# Tuning an antibody Fv against a DUF1330 protein

The starting design is an antibody Fv that sits against a helix of a bacterial DUF1330 domain-containing protein and reaches over the loop and strand that follow. All structures and outcomes here come from a prediction model rather than from measurement, so real binding may differ.

Target: MEENHQNINKEGLAVLSTFDESTPVFMLNYLNYKEQVSSTGKTGKETYKEYMKAAFPFFQKIEAEIIFKGKPMTTIIGPSEEKLWDEVLIVKYANKNEFFKLMQFKEYPRELRASALSDSRLICCKL

Starting design: VH: QVQLVQSGAEVKKPGASVKVSCKAFGYISKFNADHWVRQAPGQGLEWVGWINPVLEIENYAQKFQGRVTMTRDTSISTAYMELSRLRSDDTAVYYCARLPRPGFLVFIWGQGTMVTVSS VL: DIQMTQSPSSVSASVGDRVTIACRASESVDKYLNWYQQRPGKAPQLLIYAASSLKSGVPSRFSGSGSGTDFTLTINSLQPEDFATYYCQQTNSGSGTFGGGTKLEIK

Residues are numbered sequentially along each chain, not by an antibody scheme. Heavy A33, W50, N52, L55 and I57 gather around target F56 on the helix, while light Y32 and N92 meet target K61. The heavy CDR3 loop follows the target from Q60 to E65, and heavy F31 rests on the strand.

## Variant 1

Problem: What happens with heavy N52V and V54E, both in CDR2?

Solution: The variant ranks higher and becomes the parent, the design on which further mutations are made. Heavy V52 touches target F56 as the asparagine does, and a nonpolar side chain plausibly suits that ring better. Heavy position 54 only grazes target K69 either way. Heavy F31 trades target I67 for K69, and heavy P102 picks up target A64. Neither mutation can be credited alone.

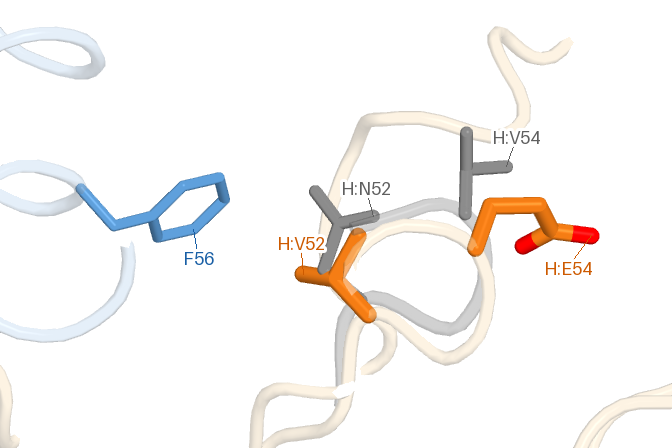
Heavy N52V and V54E with target F56, showing old side chains in gray, new ones in orange and the target in blue. These views use one predicted model apiece and draw its polar contacts as dashes; the text goes by what most predictions agree on, which may be fewer bonds.

## Variant 2

Problem: How do heavy Y27F in CDR1 and I57V in CDR2 fare?

Solution: They rank lower, and the parent stays. The shorter heavy V57 keeps target M52 and K53 but no longer reaches F56, and heavy F27 lacks the tyrosine's faint touch on target E65. Heavy F31 also loses target K69, and heavy L105 loses target Q60. Thinner packing against the helix may contribute.

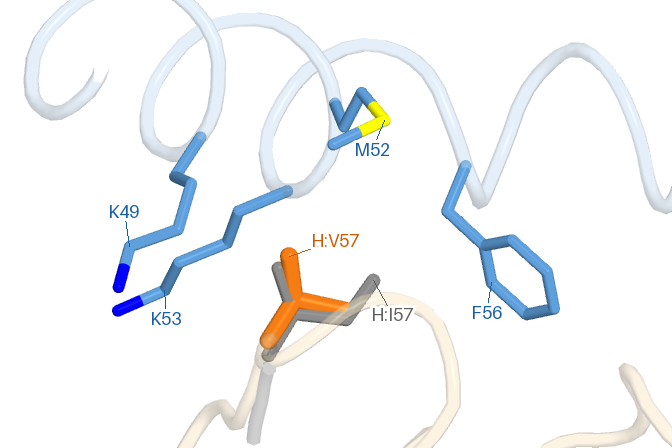
Heavy I57V beside target K49, M52, K53 and F56.

## Variant 3

Problem: What does heavy I57Y do alone?

Solution: It comes out far behind in the prediction and is dropped. Heavy I57 lies among target M52, K53 and F56, whereas the tyrosine variant cannot be placed reliably. The ring may be too bulky for this spot, though there are no dependable contacts to confirm that.

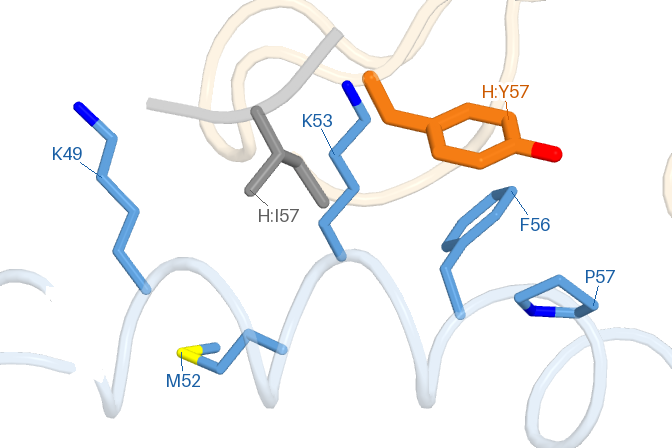
Heavy I57Y with target K49, M52, K53, F56 and P57.

## Variant 4

Problem: How does heavy L105T, in CDR3, compare?

Solution: It ranks about level, so the parent keeps leucine. Heavy L105 leans on target Q60, while the smaller, more polar threonine finds no lasting partner. That contact appears to contribute little.

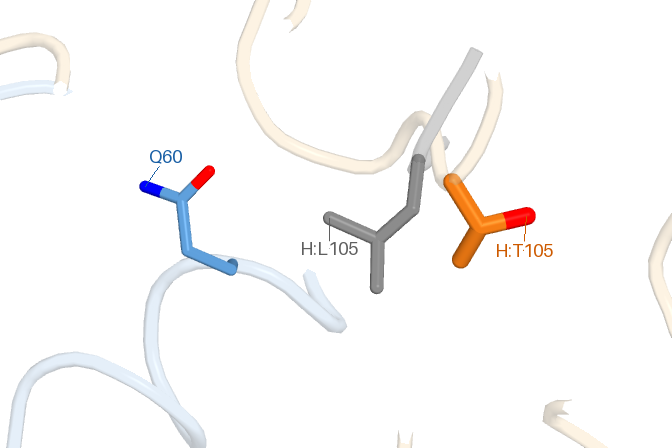
Heavy L105T near target Q60.

## Variant 5

Problem: What if heavy I57V is paired with light Y32R, in CDR1?

Solution: The pair ranks far worse and is set aside. In the parent, heavy I57 covers target M52, K53 and F56, and light Y32 lies against target K61. The variant's position on the target is uncertain. Arginine beside lysine could bring charge repulsion, but its effect is not isolated here.

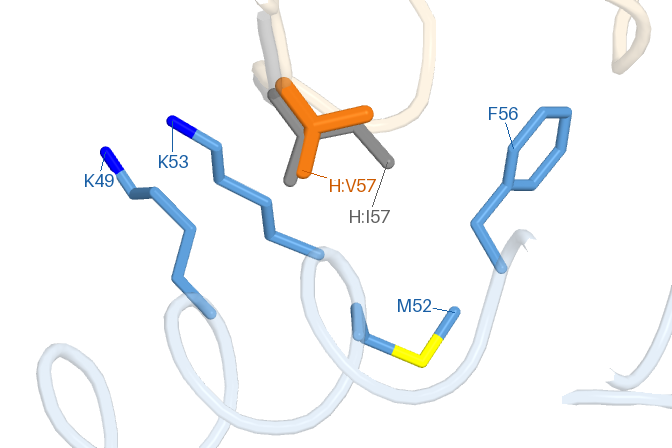
Heavy I57V and target K49, M52, K53 and F56.

## Variant 6

Problem: What comes of light V29I in CDR1 and N92D in CDR3?

Solution: This variant comes out ahead, and both mutations carry forward. Light position 92 keeps its backbone hydrogen bond to target K61, while its other hydrogen bond to that lysine becomes a salt bridge. Light position 29 has no stable target contact before or after, and heavy F104 gains target E63. The charge pairing is chemically sensible, but a shift in loop shape could also explain the gain.

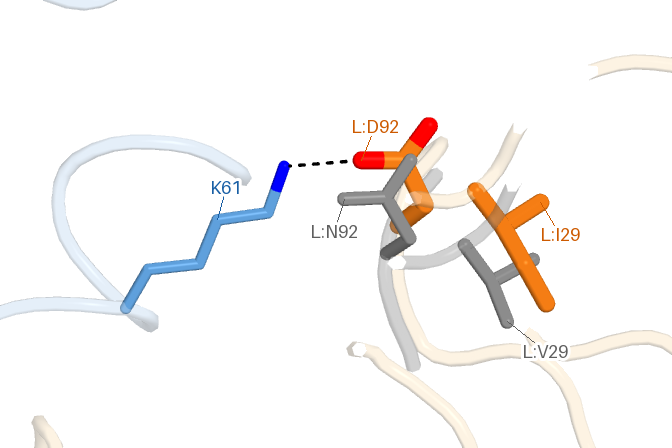
Light N92D and V29I with target K61.

## Variant 7

Problem: Where does heavy L105F rank?

Solution: It ranks below the parent, so leucine remains. Both side chains lie against target Q60, and the contacts do not explain the drop. Since threonine is tolerated here, added bulk may matter more than a lost contact.

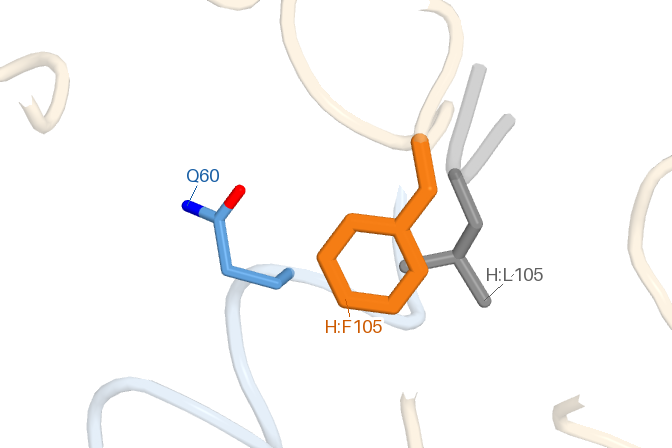
Heavy L105F beside target Q60.

## Variant 8

Problem: What is the effect of heavy F104L, in CDR3?

Solution: It ranks better and gives the new parent. Heavy F104 rests on target E63, whereas the leucine merely brushes target Q60. Heavy P102 gains target E65, and heavy G103 gives up a backbone hydrogen bond with target Q60. The benefit is probably indirect, with the smaller side chain letting the loop settle differently.

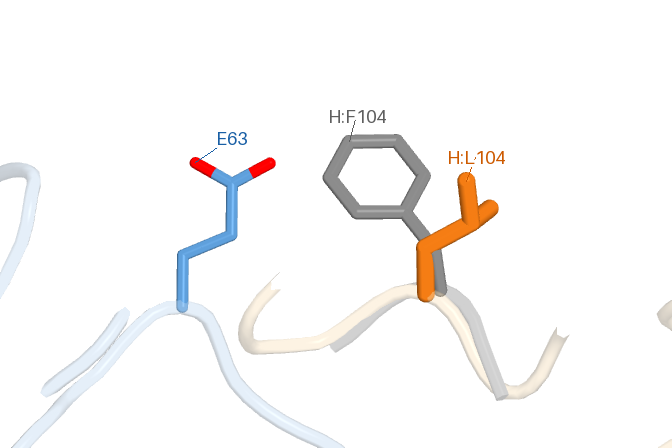
Heavy F104L near target E63.

## Variant 9

Problem: How do light K55Q in CDR2 and D92N in CDR3 fare?

Solution: The ranking hardly moves, and the parent stays. Light position 55 has no persistent target partner in either form. Light N92 replaces the salt bridge to target K61 with a hydrogen bond and keeps the backbone bond, suggesting that the charge is dispensable.

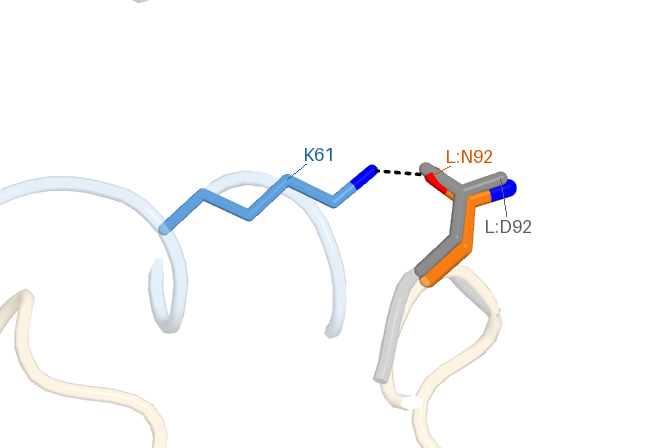
Light D92N facing target K61.

## Variant 10

Problem: What happens when heavy I57Y accompanies light S93I?

Solution: The variant ranks far lower and is discarded. In the parent, heavy I57 fits among target K49, M52, K53 and F56, and light S93 skims target P57. No trustworthy arrangement emerges for the variant. Heavy I57Y behaves the same way alone, which makes it the likelier cause.

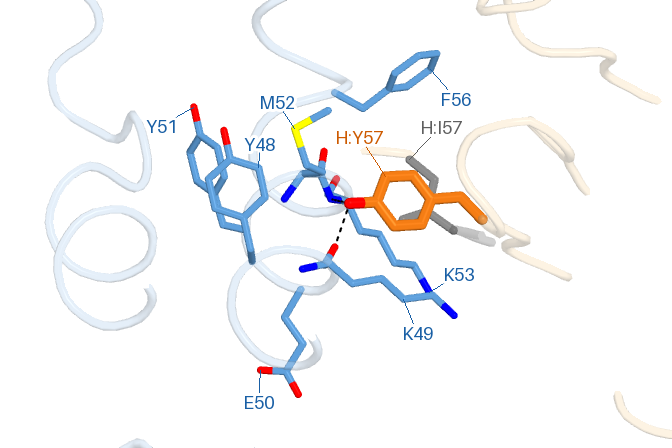
Heavy I57Y with the target helix around K49, M52, K53 and F56.

## Variant 11

Problem: What do heavy F31N in CDR1 and E56Q in CDR2 do?

Solution: They come out far behind, and neither is kept. The heavy F31 ring lies on target I66 and K69, while asparagine instead hydrogen bonds to the I66 backbone. Heavy position 56 stays at the fringe of target K49, and heavy P102 loses target E65. The polar bond probably cannot repay the lost nonpolar packing, although the removed charge may also count.

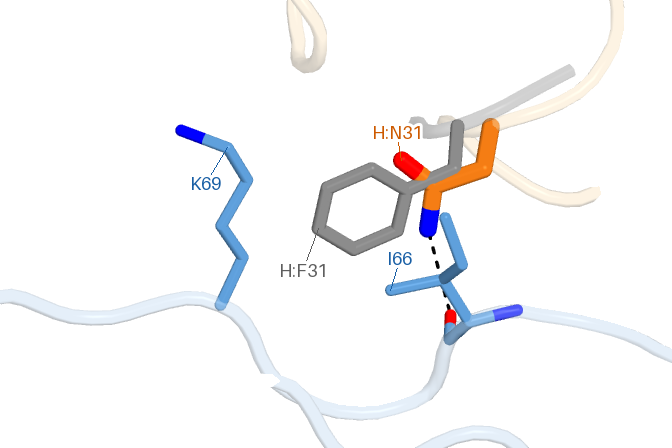
Heavy F31N beside target I66 and K69.

## Variant 12

Problem: How does heavy G103N, in CDR3, compare?

Solution: It ranks far worse, so glycine stays. The backbone hydrogen bond with target I62 survives, and the new side chain adds contact with target I62 and E63. Heavy P102, however, loses target E63 and gains A64. Glycine may allow a backbone shape or close approach that a side chain disturbs.

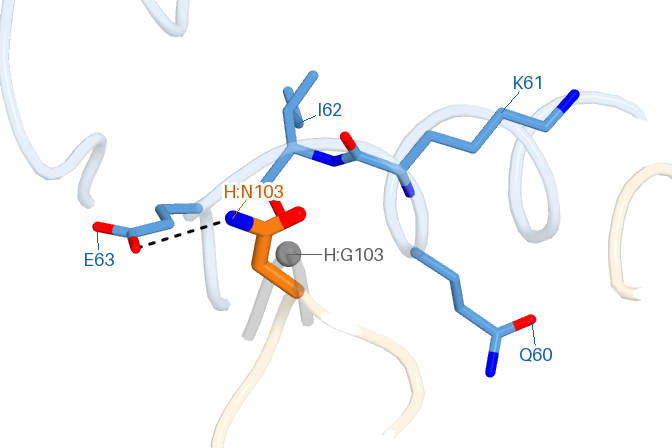
Heavy G103N with target Q60, K61, I62 and E63.

## Variant 13

Problem: What follows from heavy F31I together with G103F?

Solution: The design falls far behind the parent and is dropped. Heavy I31 keeps target I66 but exchanges K69 for F68. Heavy F103 touches target E63 and forfeits the backbone bond with I62. Heavy L99 and P102 lose target Q60 and E63, respectively. New hydrogen bonds, from heavy S29 to target E65 and heavy E54 to target K69, apparently do not compensate. This fits a preference for glycine, though either mutation may hurt.

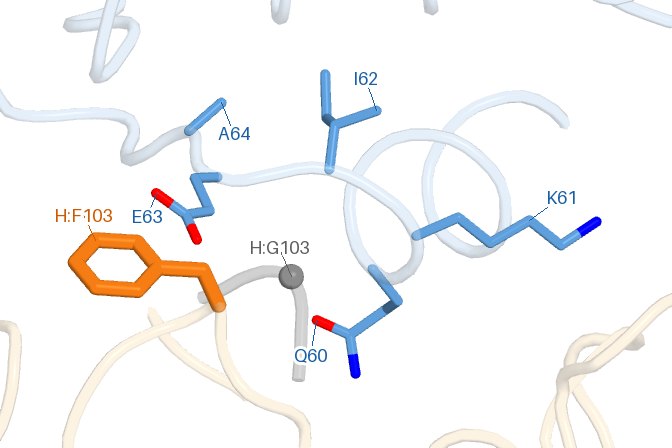
Heavy G103F alongside target Q60 through A64.

## Variant 14

Problem: Where does heavy P102V, in CDR3, rank?

Solution: It ranks lower, and proline is retained. Heavy P102 sits against target E63 and E65, while valine meets A64 instead. Heavy G103 regains its backbone bond with target Q60. Proline's rigid ring may hold the loop in a shape that suits this surface.

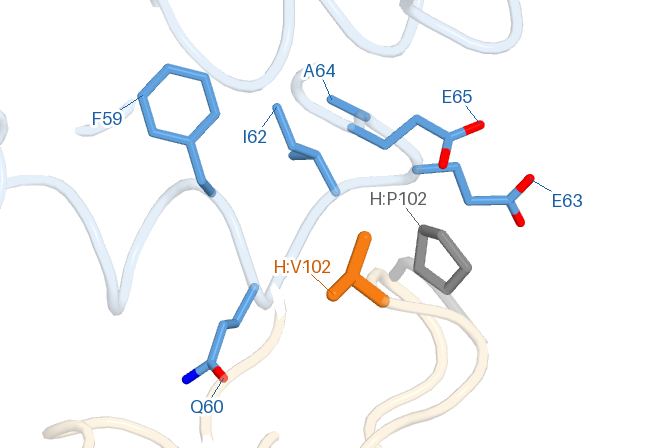
Heavy P102V near target residues including E63, A64 and E65.

## Variant 15

Problem: What about light D92N with its neighbor S93D?

Solution: The variant comes out about even, leaving the parent in place. Light N92 again hydrogen bonds to target K61 in place of the salt bridge, and light D93, like serine, scarcely reaches target P57. A neutral polar partner seems adequate for the lysine.

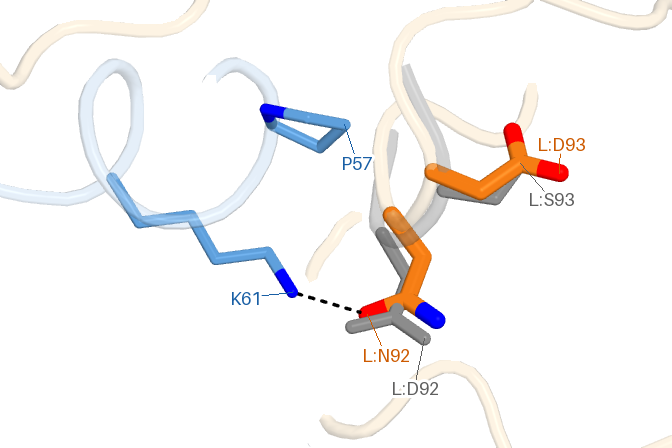
Light D92N and S93D with target P57 and K61.

## Variant 16

Problem: How do heavy N59S in CDR2 and light Y32A in CDR1 fare?

Solution: They rank far lower and are not carried forward. Heavy S59 keeps only a trace of the asparagine's contact with target K53, and light A32 loses the tyrosine's hold on target K61. Heavy P102 also leaves target E63 and E65, and heavy L105 leaves target Q60. The long lysine side chains may need larger partners to lie against, but the two effects cannot be separated.

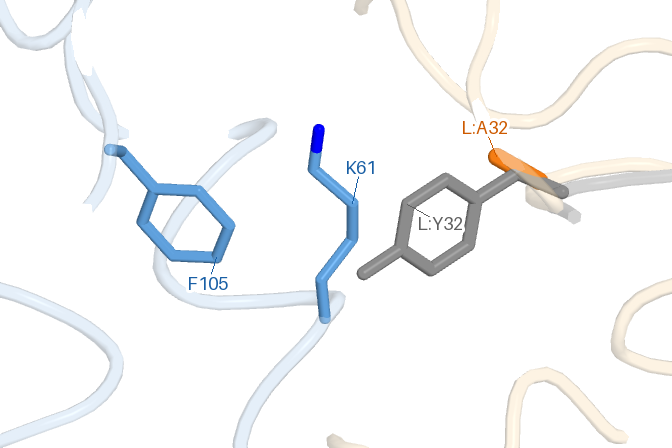
Light Y32A with target K61 and F105.

## Variant 17

Problem: What is the effect of heavy V52Q and light S53N, each in its chain's CDR2?

Solution: The pair ranks far worse, and the parent stands. Heavy Q52 still touches target F56, and light position 53 has no regular target contact either way. Heavy P102 loses target E63 and E65. A longer, polar side chain may crowd the cluster around target F56, though it is not tested alone.

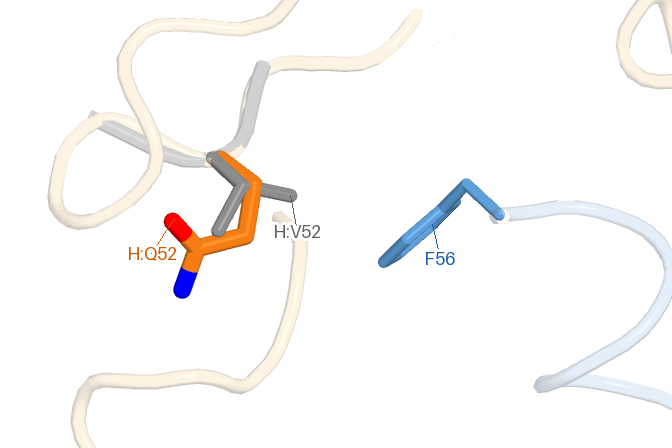
Heavy V52Q beside target F56.

## The final design and what the target wants

The best design is variant 8, which ranks far higher than the start and has a confidently predicted interface. It carries heavy N52V, V54E and F104L, with light V29I and N92D.

Final design: VH: QVQLVQSGAEVKKPGASVKVSCKAFGYISKFNADHWVRQAPGQGLEWVGWIVPELEIENYAQKFQGRVTMTRDTSISTAYMELSRLRSDDTAVYYCARLPRPGLLVFIWGQGTMVTVSS VL: DIQMTQSPSSVSASVGDRVTIACRASESIDKYLNWYQQRPGKAPQLLIYAASSLKSGVPSRFSGSGSGTDFTLTINSLQPEDFATYYCQQTDSGSGTFGGGTKLEIK

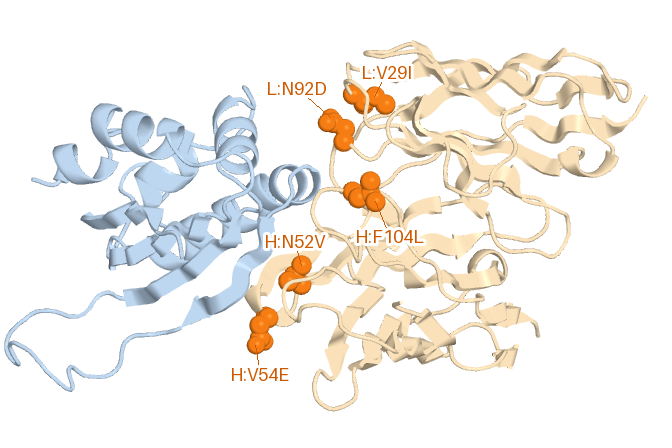
The final complex, with the target pale blue, the binder pale orange and side chains that differ from the start as orange spheres.

On the helix, the predictions favor a nonpolar cluster around target F56, formed by heavy A33, W50, V52 and I57. Isoleucine is the preferred fit at heavy 57: tyrosine is to be avoided, and valine appears only in lower-ranked pairs. Paired mutations also point to compact valine at heavy 52 and to phenylalanine at heavy 31, against target I66 and K69.

Along the target's loop, single mutations favor proline at heavy 102, glycine at heavy 103, whose backbone bonds to target I62, and leucine over phenylalanine at heavy 104. Heavy 105 accepts leucine or threonine. Extra bulk at heavy 103 to 105 is disfavored, even when it adds contacts.

At target K61, the predictions favor tyrosine at light 32 and a hydrogen-bonding aspartate or asparagine at light 92. At target K53, heavy N59 and the heavy E58 backbone join I57. Shrinking light Y32 and heavy N59 together is best avoided, while the salt bridge appears optional.